Biochemist: The target is the ferric uptake regulation protein from Bacteroidales: MKNVKIEVKNILTQYLEQNNMRKTVERFAVLDAAYSFGSFFTIEELDDLLMRKSFPVSRATLYNSLKLFQTLQLVVCHRLYDGTKYEATFIHHSNCHQICTMCGKVTEVDSRKISEAVDNTRFKRFRLESFSLYVYGTCSSCQAKMTRERNRKSKDKSVSKRVNIKQNKK

The starting minibinder is: GMSVREKLEAFREEVAEAIKKNEGNPSLKRLARSQLDRIDRVLESGSDNEMLAALVVRELYLKYIESQ

The predicted pose of the binder on its target:
């Protein structure tokens, strides 16, 4: 997918030219930075990345660029329980994500069964256009950490109890 | 040559065909139907600029659908 950045840059160029809009260096810098993330990002993280690349842009430029990219289907906006995040992905193939509340890891969930259930739902005087599902829980890595910490603490208490000799009654 | 509207109408038919080819994949079918609905709205009431916005994603969209 090395060519994704080239292809999305070409989409932006084509749109700007055909709408007689300026091809500002800032817009392309924001697009490139957005596509450097491998997961969800916040506008603050995008701003920080641009600053680290020595290409700061105004907050207005960030918002306006992200709005344009959403119109062009180059960025998806996710309204999560803890704030707005963005995803630089062309063709969002899953509307379903699981989010670890302990480490923040986001993973796409196979949406085939969920999509089928939504498609079989009768809505009232409504044309369904889209849906998003966010499932919050604890990932297997964080679960394993919790189990290891409990076992370590349990072993420490077991050793301490062995030092204290107690008589067992039958 | 083809107008922007005519090109978008052709893209619409390609998306409609993708729905037929992907009856066995509800997630992909849902994605294609969503794109079809977006194109239909733009064809019905969109400006030329909105039609162009819908059209410029065509090649990358079809490439993605074929890779699934």
């Amino acid at each position: 997918m090395k060519n994704v950045k080239i292809e999305v840059k070409n989409i932006l160029t084509q749109y700007l030219e055909q709408n007689n809009m300026r091809k500002t260096v800032e817009r392309f810098a924001v697009l490139d930075a957005a596509y450097s993330f491998g997961s969800f990002f916040t506008i603050e993280e995008l701003d920080d990345l641009l600053m680290r690349k020595s290409f700061p842009v105004s907050r207005a430029t960030l918002y306006n660029s992200l709005k344009l990219f959403q119109t062009l289907q180059l960025v998806v906006c996710h309204r999560l329980y803890d704030g707005t995040k963005y995803e630089a992905t062309f063709i969002h193939h899953s509307n379903c994500h699981q989010i670890c509340t302990m480490c923040g890891k986001v993973t796409e969930v196979d949406s085939r069964k969920i999509s089928e259930a939504v498609d079989n739902t009768r809505f009232k005087r409504f044309r369904l256009e889209s849906f998003s599902l966010y499932v919050y829980g604890t990932c297997s890595s964080c679960q394993a950490k919790m189990t290891r910490e409990r076992n370590r603490k349990s072993k420490d208490k077991s050793v301490s109890k062995r030092v204290n000799i107690k008589q067992n009654k039958k | 040559g083809m107008s922007v509207r005519e090109k978008l109408e052709a893209f619409r038919e390609e998306v409609a065909e993708a729905i037929k080819k992907n009856e066995g994949n509800p997630s992909l079918k849902r994605l294609a139907r969503s794109q079809l609905d977006r194109i239909d709205r733009v064809l019905e009431s969109g400006s030329d600029n909105e039609m162009l916005a819908a059209l410029v994603v065509r090649e990358l969209y079809l490439k993605y659908i074929e890779s699934q």

Where do they meet?

Structural biologist: All structures and binding outcomes here are computed predictions, not measurements. The binder's third helix lies across a largely hydrophobic target patch of Ile11, Tyr15, Phe90 and Ile91. Its second helix reaches polar target residues, including Gln73, Arg112, Asp119 and Glu129. Each mutant is compared with its parent, the best design so far.

Biochemist: What is expected from Ser27→Glu with Ala54→Ile?

Structural biologist: Likely much improved binding, so this becomes the parent. Glu27 keeps serine's contact with target Arg112 and adds a hydrogen bond to Ser111, despite the negative Asp110 nearby. Ile54 only grazes target Gln73, where alanine had no steady contact. Either change could be responsible.

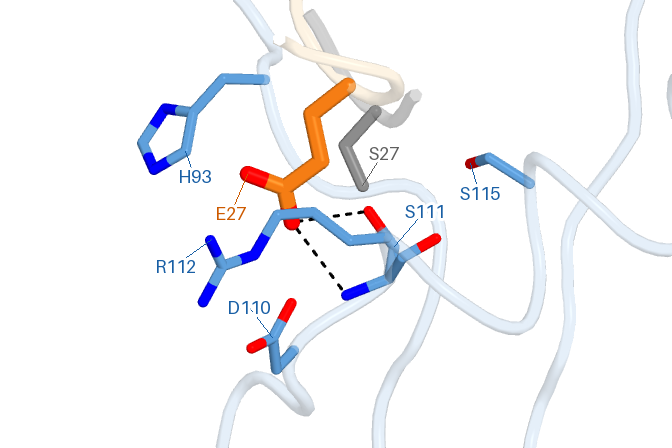
Ser27→Glu near target Asp110, Ser111 and Arg112, with the old side chain gray, the new orange and target residues blue. These views use one predicted model apiece and draw its polar contacts as dashes; the text counts only contacts that most of the models share.

Biochemist: Up, down or flat after Glu27→Lys and Val57→Leu?

Structural biologist: Predicted binding goes down. Lys27 loses target Ser111 and Arg112, perhaps repelled by the arginine. Leu57 still touches target Ile11 but trades the hydrophobic Phe90 for polar Gln73.

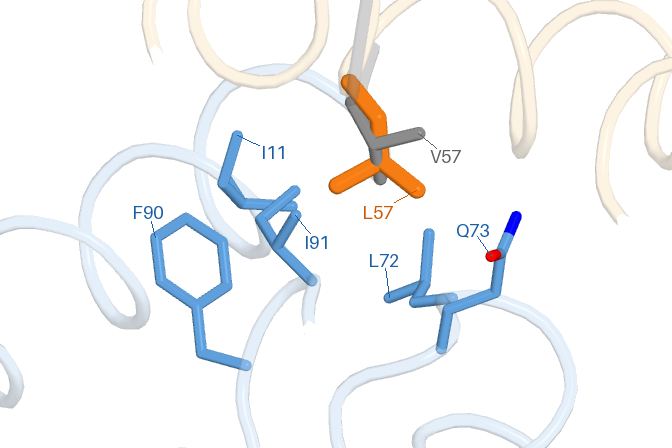
Val57→Leu near target Ile11, Gln73 and Phe90.

Biochemist: What do Arg38→Asn and Leu52→His do to the complex?

Structural biologist: They are predicted to weaken it. The shorter Asn38 loses the hydrogen bond to target Gln73, and His52 only brushes target Gln18, where leucine rested. New polar contacts elsewhere apparently cannot compensate.

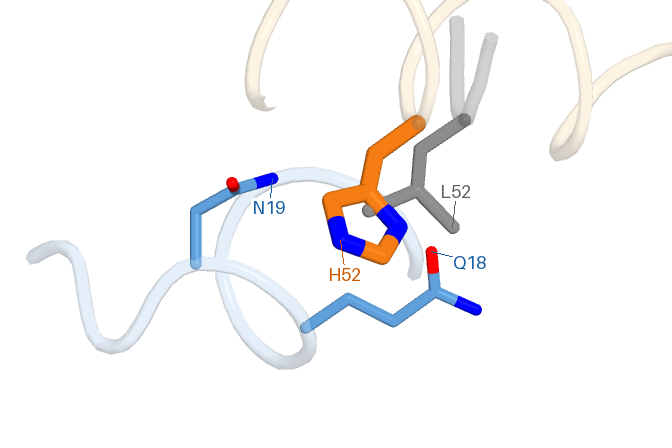
Leu52→His beside target Gln18 and Asn19.

Biochemist: What's the verdict on Asp37→Lys with Ala53→Leu?

Structural biologist: Unfavorable: much weaker predicted binding. In the parent, Ala53 sits against target Tyr15, while Asp37 skims target Leu128 and Glu129. Leucine may be too bulky, but this mutant cannot be placed reliably, so its contacts offer no explanation.

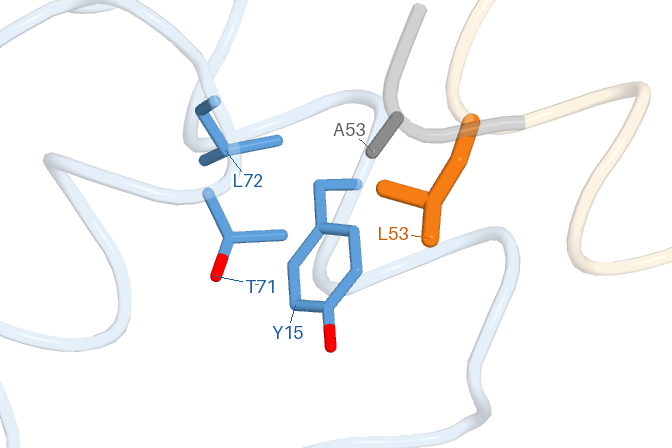
Ala53→Leu with target Tyr15, Thr71 and Leu72.

Biochemist: How should Arg41→Thr with Leu60→Glu compare with the parent?

Structural biologist: Binding is likely impaired. Thr41 gives up the salt bridge to target Glu129. Glu60 still touches target Phe90 but puts a negative charge beside Glu7. Both changes plausibly worsen the charge match.

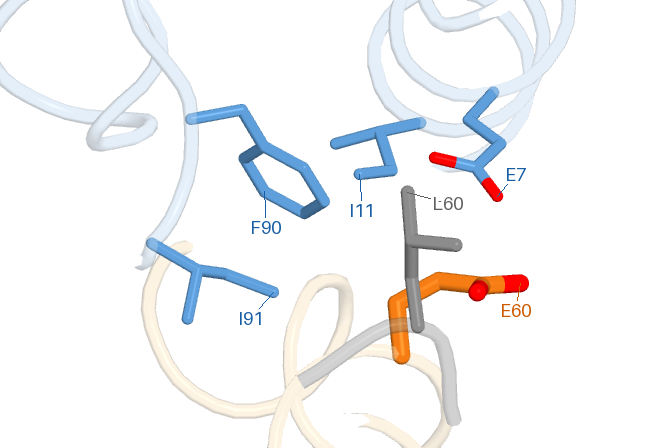
Leu60→Glu near target Glu7 and Phe90.

Biochemist: Which way does binding go with Arg38→Ser and Tyr64→Phe?

Structural biologist: Far down, in the prediction. Ser38 loses arginine's hydrogen bond and packing with target Gln73. Phe64 lacks the hydroxyl but keeps target Ile91, so the visible loss is at 38, though neither change is isolated.

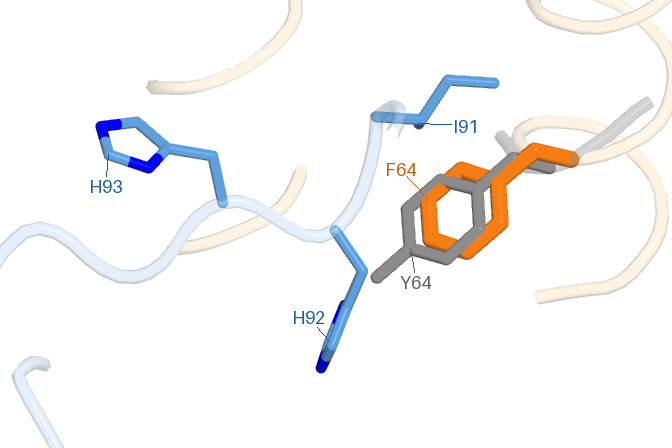
Tyr64→Phe beside target Ile91, His92 and His93.

Biochemist: How do Pro26→Gln and Arg30→Trp affect the complex's strength?

Structural biologist: Nothing notable is predicted, and the parent stays. Gln26 keeps target Glu116 and exchanges Arg112 for Ser115. Trp30 spreads beyond target Phe131 onto residues including Val118 and Leu128, while binder Leu52 loses target Gln18. A broader footprint need not help.

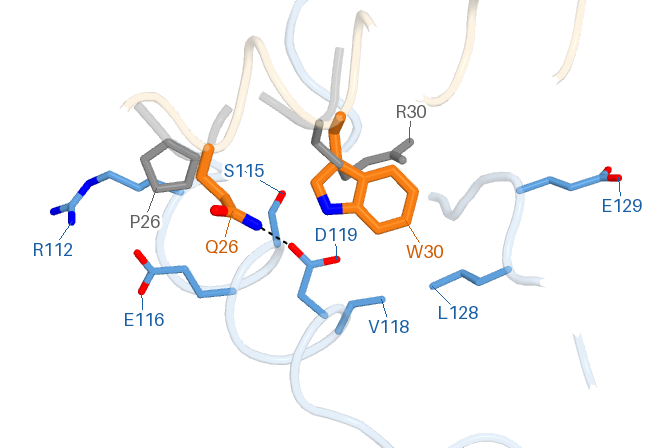
Arg30→Trp and Pro26→Gln near target Ser115, Glu116, Val118 and Leu128.

Biochemist: Your verdict on Arg38→His with Tyr64→Met?

Structural biologist: Unfavorable: weaker modelled binding. His38 hardly reaches target Gln73 and loses the hydrogen bond. Met64 retains target Ile91, though a flexible chain may replace a ring imperfectly.

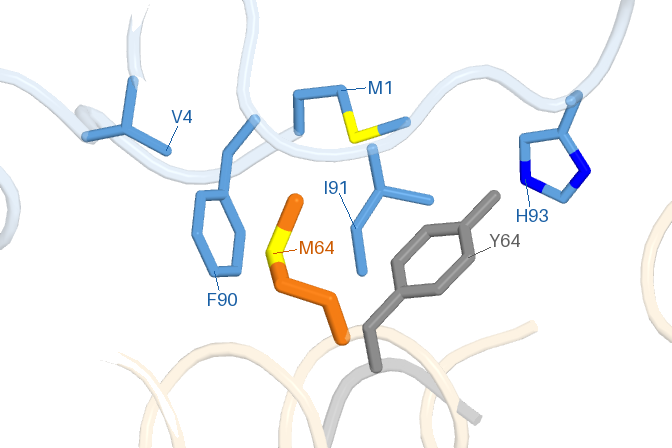
Tyr64→Met near target Phe90, Ile91 and His93.

Biochemist: What is expected of Glu27→Ser with Val57→Gln?

Structural biologist: Likely greatly impaired binding. Ser27 hydrogen-bonds to target Ser111 but loses Arg112. Gln57 bonds to the backbone of target Leu72 and abandons Ile11 and Phe90, suggesting that a polar group is a poor exchange for hydrophobic packing here.

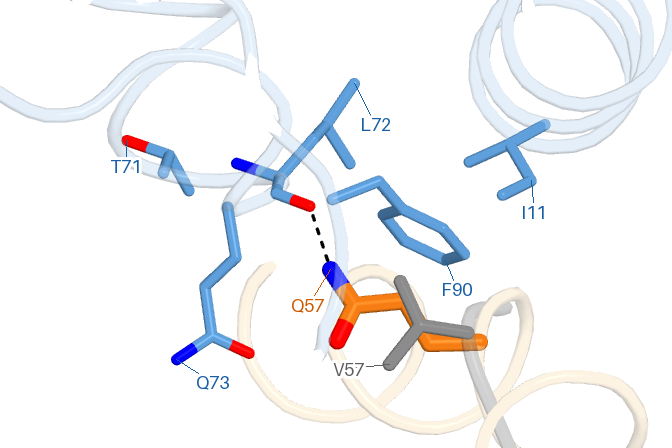
Val57→Gln among target Ile11, Leu72 and Phe90.

Biochemist: Up, down or flat for Arg30→His with Gln35→Glu?

Structural biologist: Predicted binding is sharply down. His30 keeps target Phe131 and adds hydrogen bonds to Asp119 and the Ser115 backbone. Glu35 bonds to target Gln73 as glutamine did. These contacts don't explain the drop.

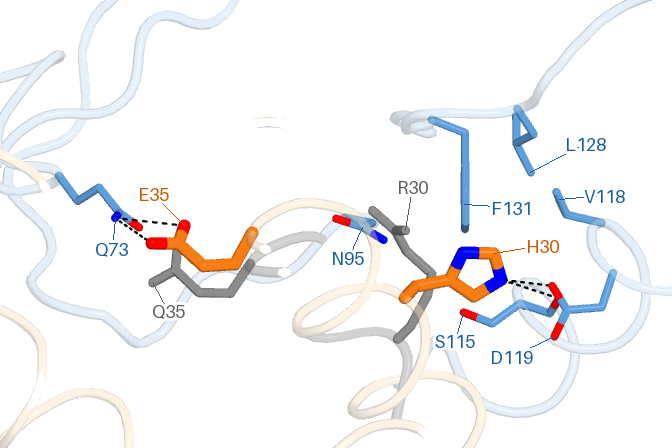
Arg30→His and Gln35→Glu with target Gln73, Ser115, Asp119 and Phe131.

Biochemist: What do Arg30→Leu and Val56→His do to the complex?

Structural biologist: They weaken it greatly, by prediction. Leu30 keeps target Phe131 and adds Ser115. His56 retains target Gln14 and Tyr15 but loses Ile11, perhaps fitting that hydrophobic surface less well than valine. Binder Asp37 also approaches the like-charged target Glu129.

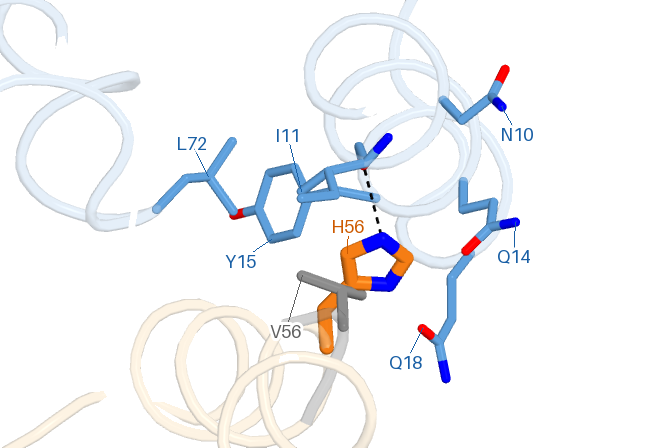
Val56→His beside target Ile11, Gln14 and Tyr15.

Biochemist: What's the verdict on Glu27→Tyr with Asn49→Ser?

Structural biologist: Indifferent: no real predicted difference, so neither is kept. Tyr27 leaves target Ser111 and Arg112 for a hydrogen bond to the His93 backbone. Ser49 replaces simple contact with target Asn19 by hydrogen bonds to it and Tyr15. Gains and losses may cancel.

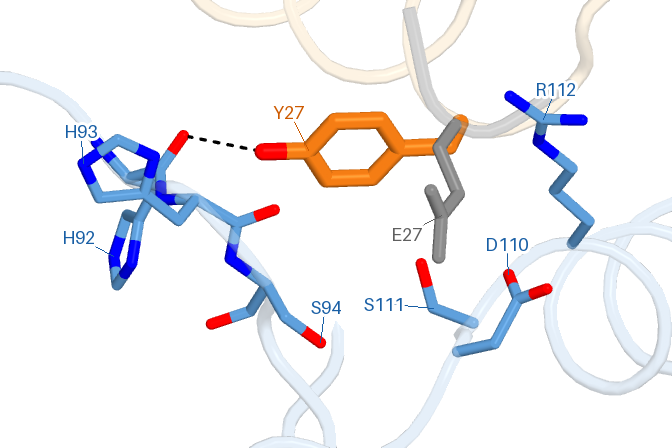
Glu27→Tyr near target His93, Ser111 and Arg112.

Biochemist: How should Val57→Met with Leu60→Ala fare?

Structural biologist: Binding is likely improved, and this becomes the parent. Met57 keeps target Ile11 and Phe90 and also reaches Leu74, as suits a longer, flexible hydrophobic chain. Ala60 retains target Phe90 but leaves Glu7. Its smaller size might make room for methionine.

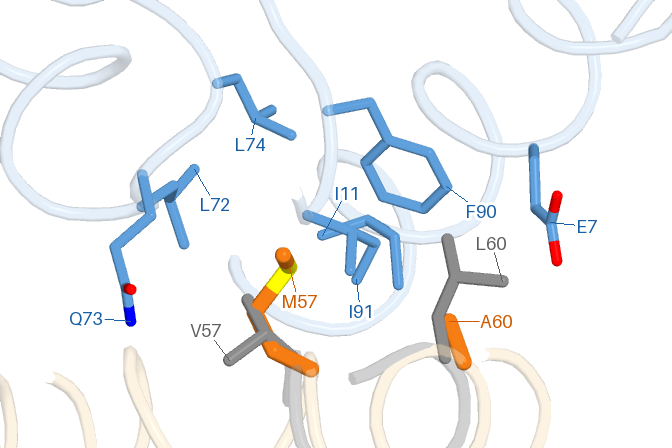
Val57→Met and Leu60→Ala with target Glu7, Ile11, Leu74 and Phe90.

Biochemist: Which way after Glu17→Ala and Asn49→Ser?

Structural biologist: Predicted binding goes up, and both changes carry forward. Ser49 hydrogen-bonds to target Asn19, which asparagine only grazed in this parent. Position 17, in the binder's first helix, has no steady target contact before or after, though it could contribute indirectly.

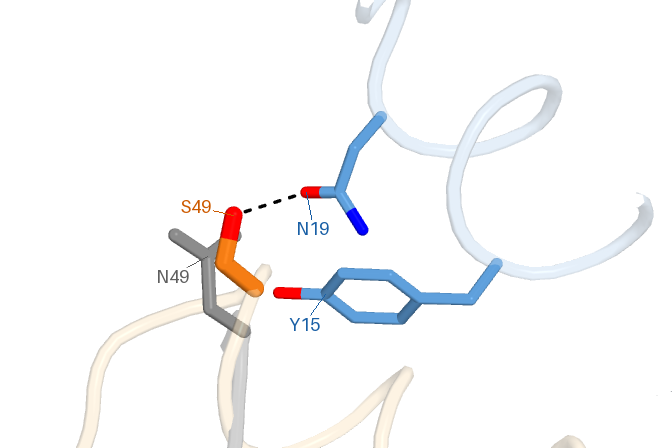
Asn49→Ser beside target Tyr15 and Asn19.

Biochemist: What do Met57→Val and Ile65→Arg do to binding strength?

Structural biologist: They are expected to reduce it. Val57 keeps target Ile11 and picks up Ile91 but loses Leu74 and Phe90, consistent with methionine's reach mattering. Neither residue at binder position 65 steadily touches the target.

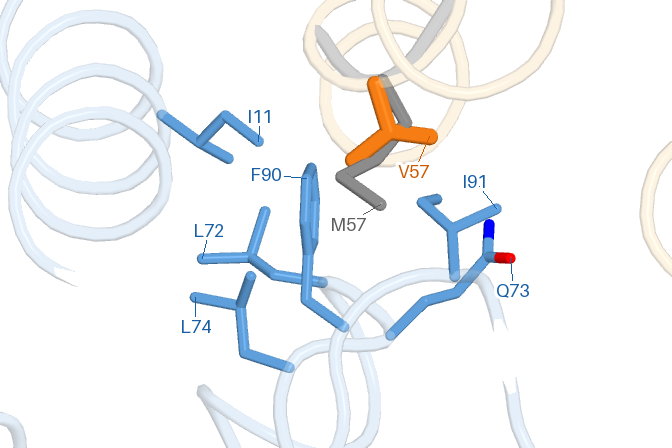
Met57→Val among target Ile11, Leu74, Phe90 and Ile91.

Biochemist: And the verdict on Glu27→Arg with Met57→Tyr?

Structural biologist: Unfavorable: far weaker computed binding. Arg27 only skims target Arg112, possibly through charge repulsion. Tyr57 keeps target Phe90 but leaves Ile11 and Leu74 for Gln73 and Ile91, bonding to the latter's backbone. The rigid ring may not fit where methionine does.

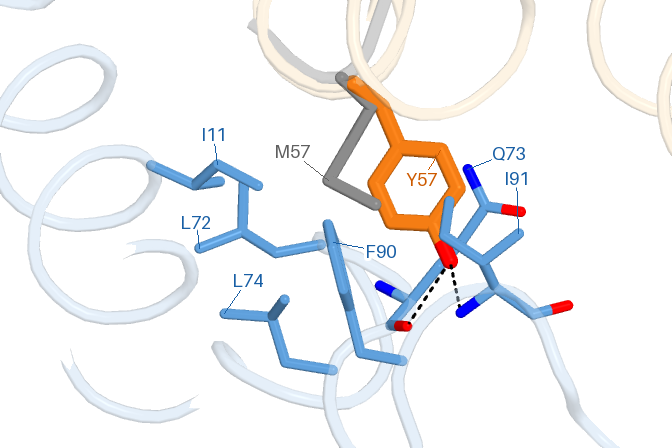
Met57→Tyr near target Gln73, Leu74, Phe90 and Ile91.

Biochemist: What is expected from Leu52→Glu with Tyr64→Leu?

Structural biologist: Likely severely impaired binding. Glu52 keeps target Tyr15 but loses Gln18, placing charge where a nonpolar chain lay. Leu64 touches target Ile91 and His92 as tyrosine did. Binder Arg30 also loses target Ser115, so the cost may be spread around.

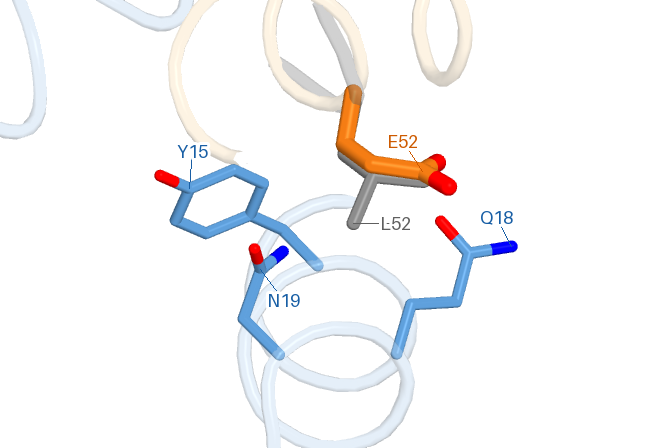
Leu52→Glu beside target Tyr15, Gln18 and Asn19.

Biochemist: Up, down or flat with Asp37→Asn and Ala53→Ile?

Structural biologist: Far down, as modelled. Asn37, replacing a marginal contact, meets target Arg127 and bonds to the Leu128 backbone. Ile53 keeps target Tyr15 and Thr71, but binder Gln35, Leu52 and Val56 lose target Gln73, Gln18 and Ile11 respectively. Extra bulk at 53 may lever its neighbors away.

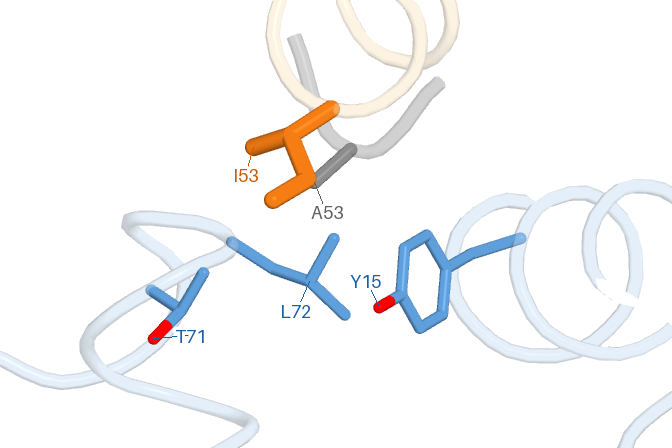
Ala53→Ile against target Tyr15, Thr71 and Leu72.

Biochemist: Which design comes out best overall?

Structural biologist: The one carrying Glu17→Ala, Ser27→Glu, Asn49→Ser, Ala54→Ile, Val57→Met and Leu60→Ala. It has a confidently modelled interface and is predicted to bind far better than the start: GMSVREKLEAFREEVAAAIKKNEGNPELKRLARSQLDRIDRVLESGSDSEMLAILVMREAYLKYIESQ

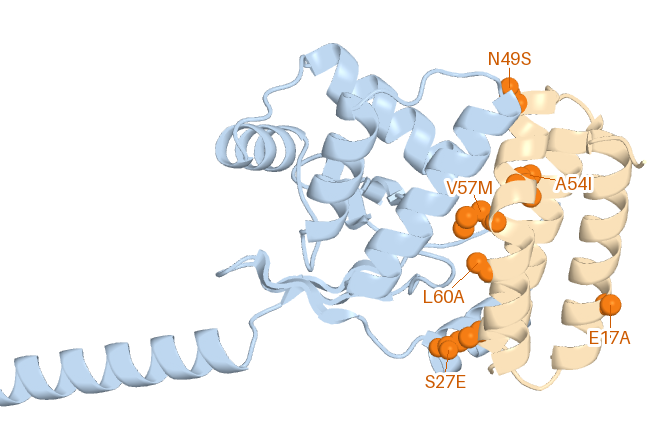
The final complex, with the target pale blue, the binder pale orange and side chains that differ from the start as orange spheres.

Biochemist: So what does this target want from a binder?

Structural biologist: The predictions favor a closely fitted hydrophobic face on the third helix. That means flexible Met57 reaching target Ile11, Leu74 and Phe90, with Ala60 alongside; small Ala53 and nonpolar Leu52 and Val56 around target Tyr15; and Tyr61 and Tyr64 against target Ile91.

Around that face they favor polar partners: Ser49 for target Asn19, Gln35 and long Arg38 for target Gln73, Arg41 for target Glu129, and Glu27 beside target Arg112.

They argue against bulk at binder position 53, polar or charged replacements at 52, 56 and 57, positive charge at 27, negative charge at 60, and shortening Arg38. Because the changes come in pairs, these individual preferences remain inferences.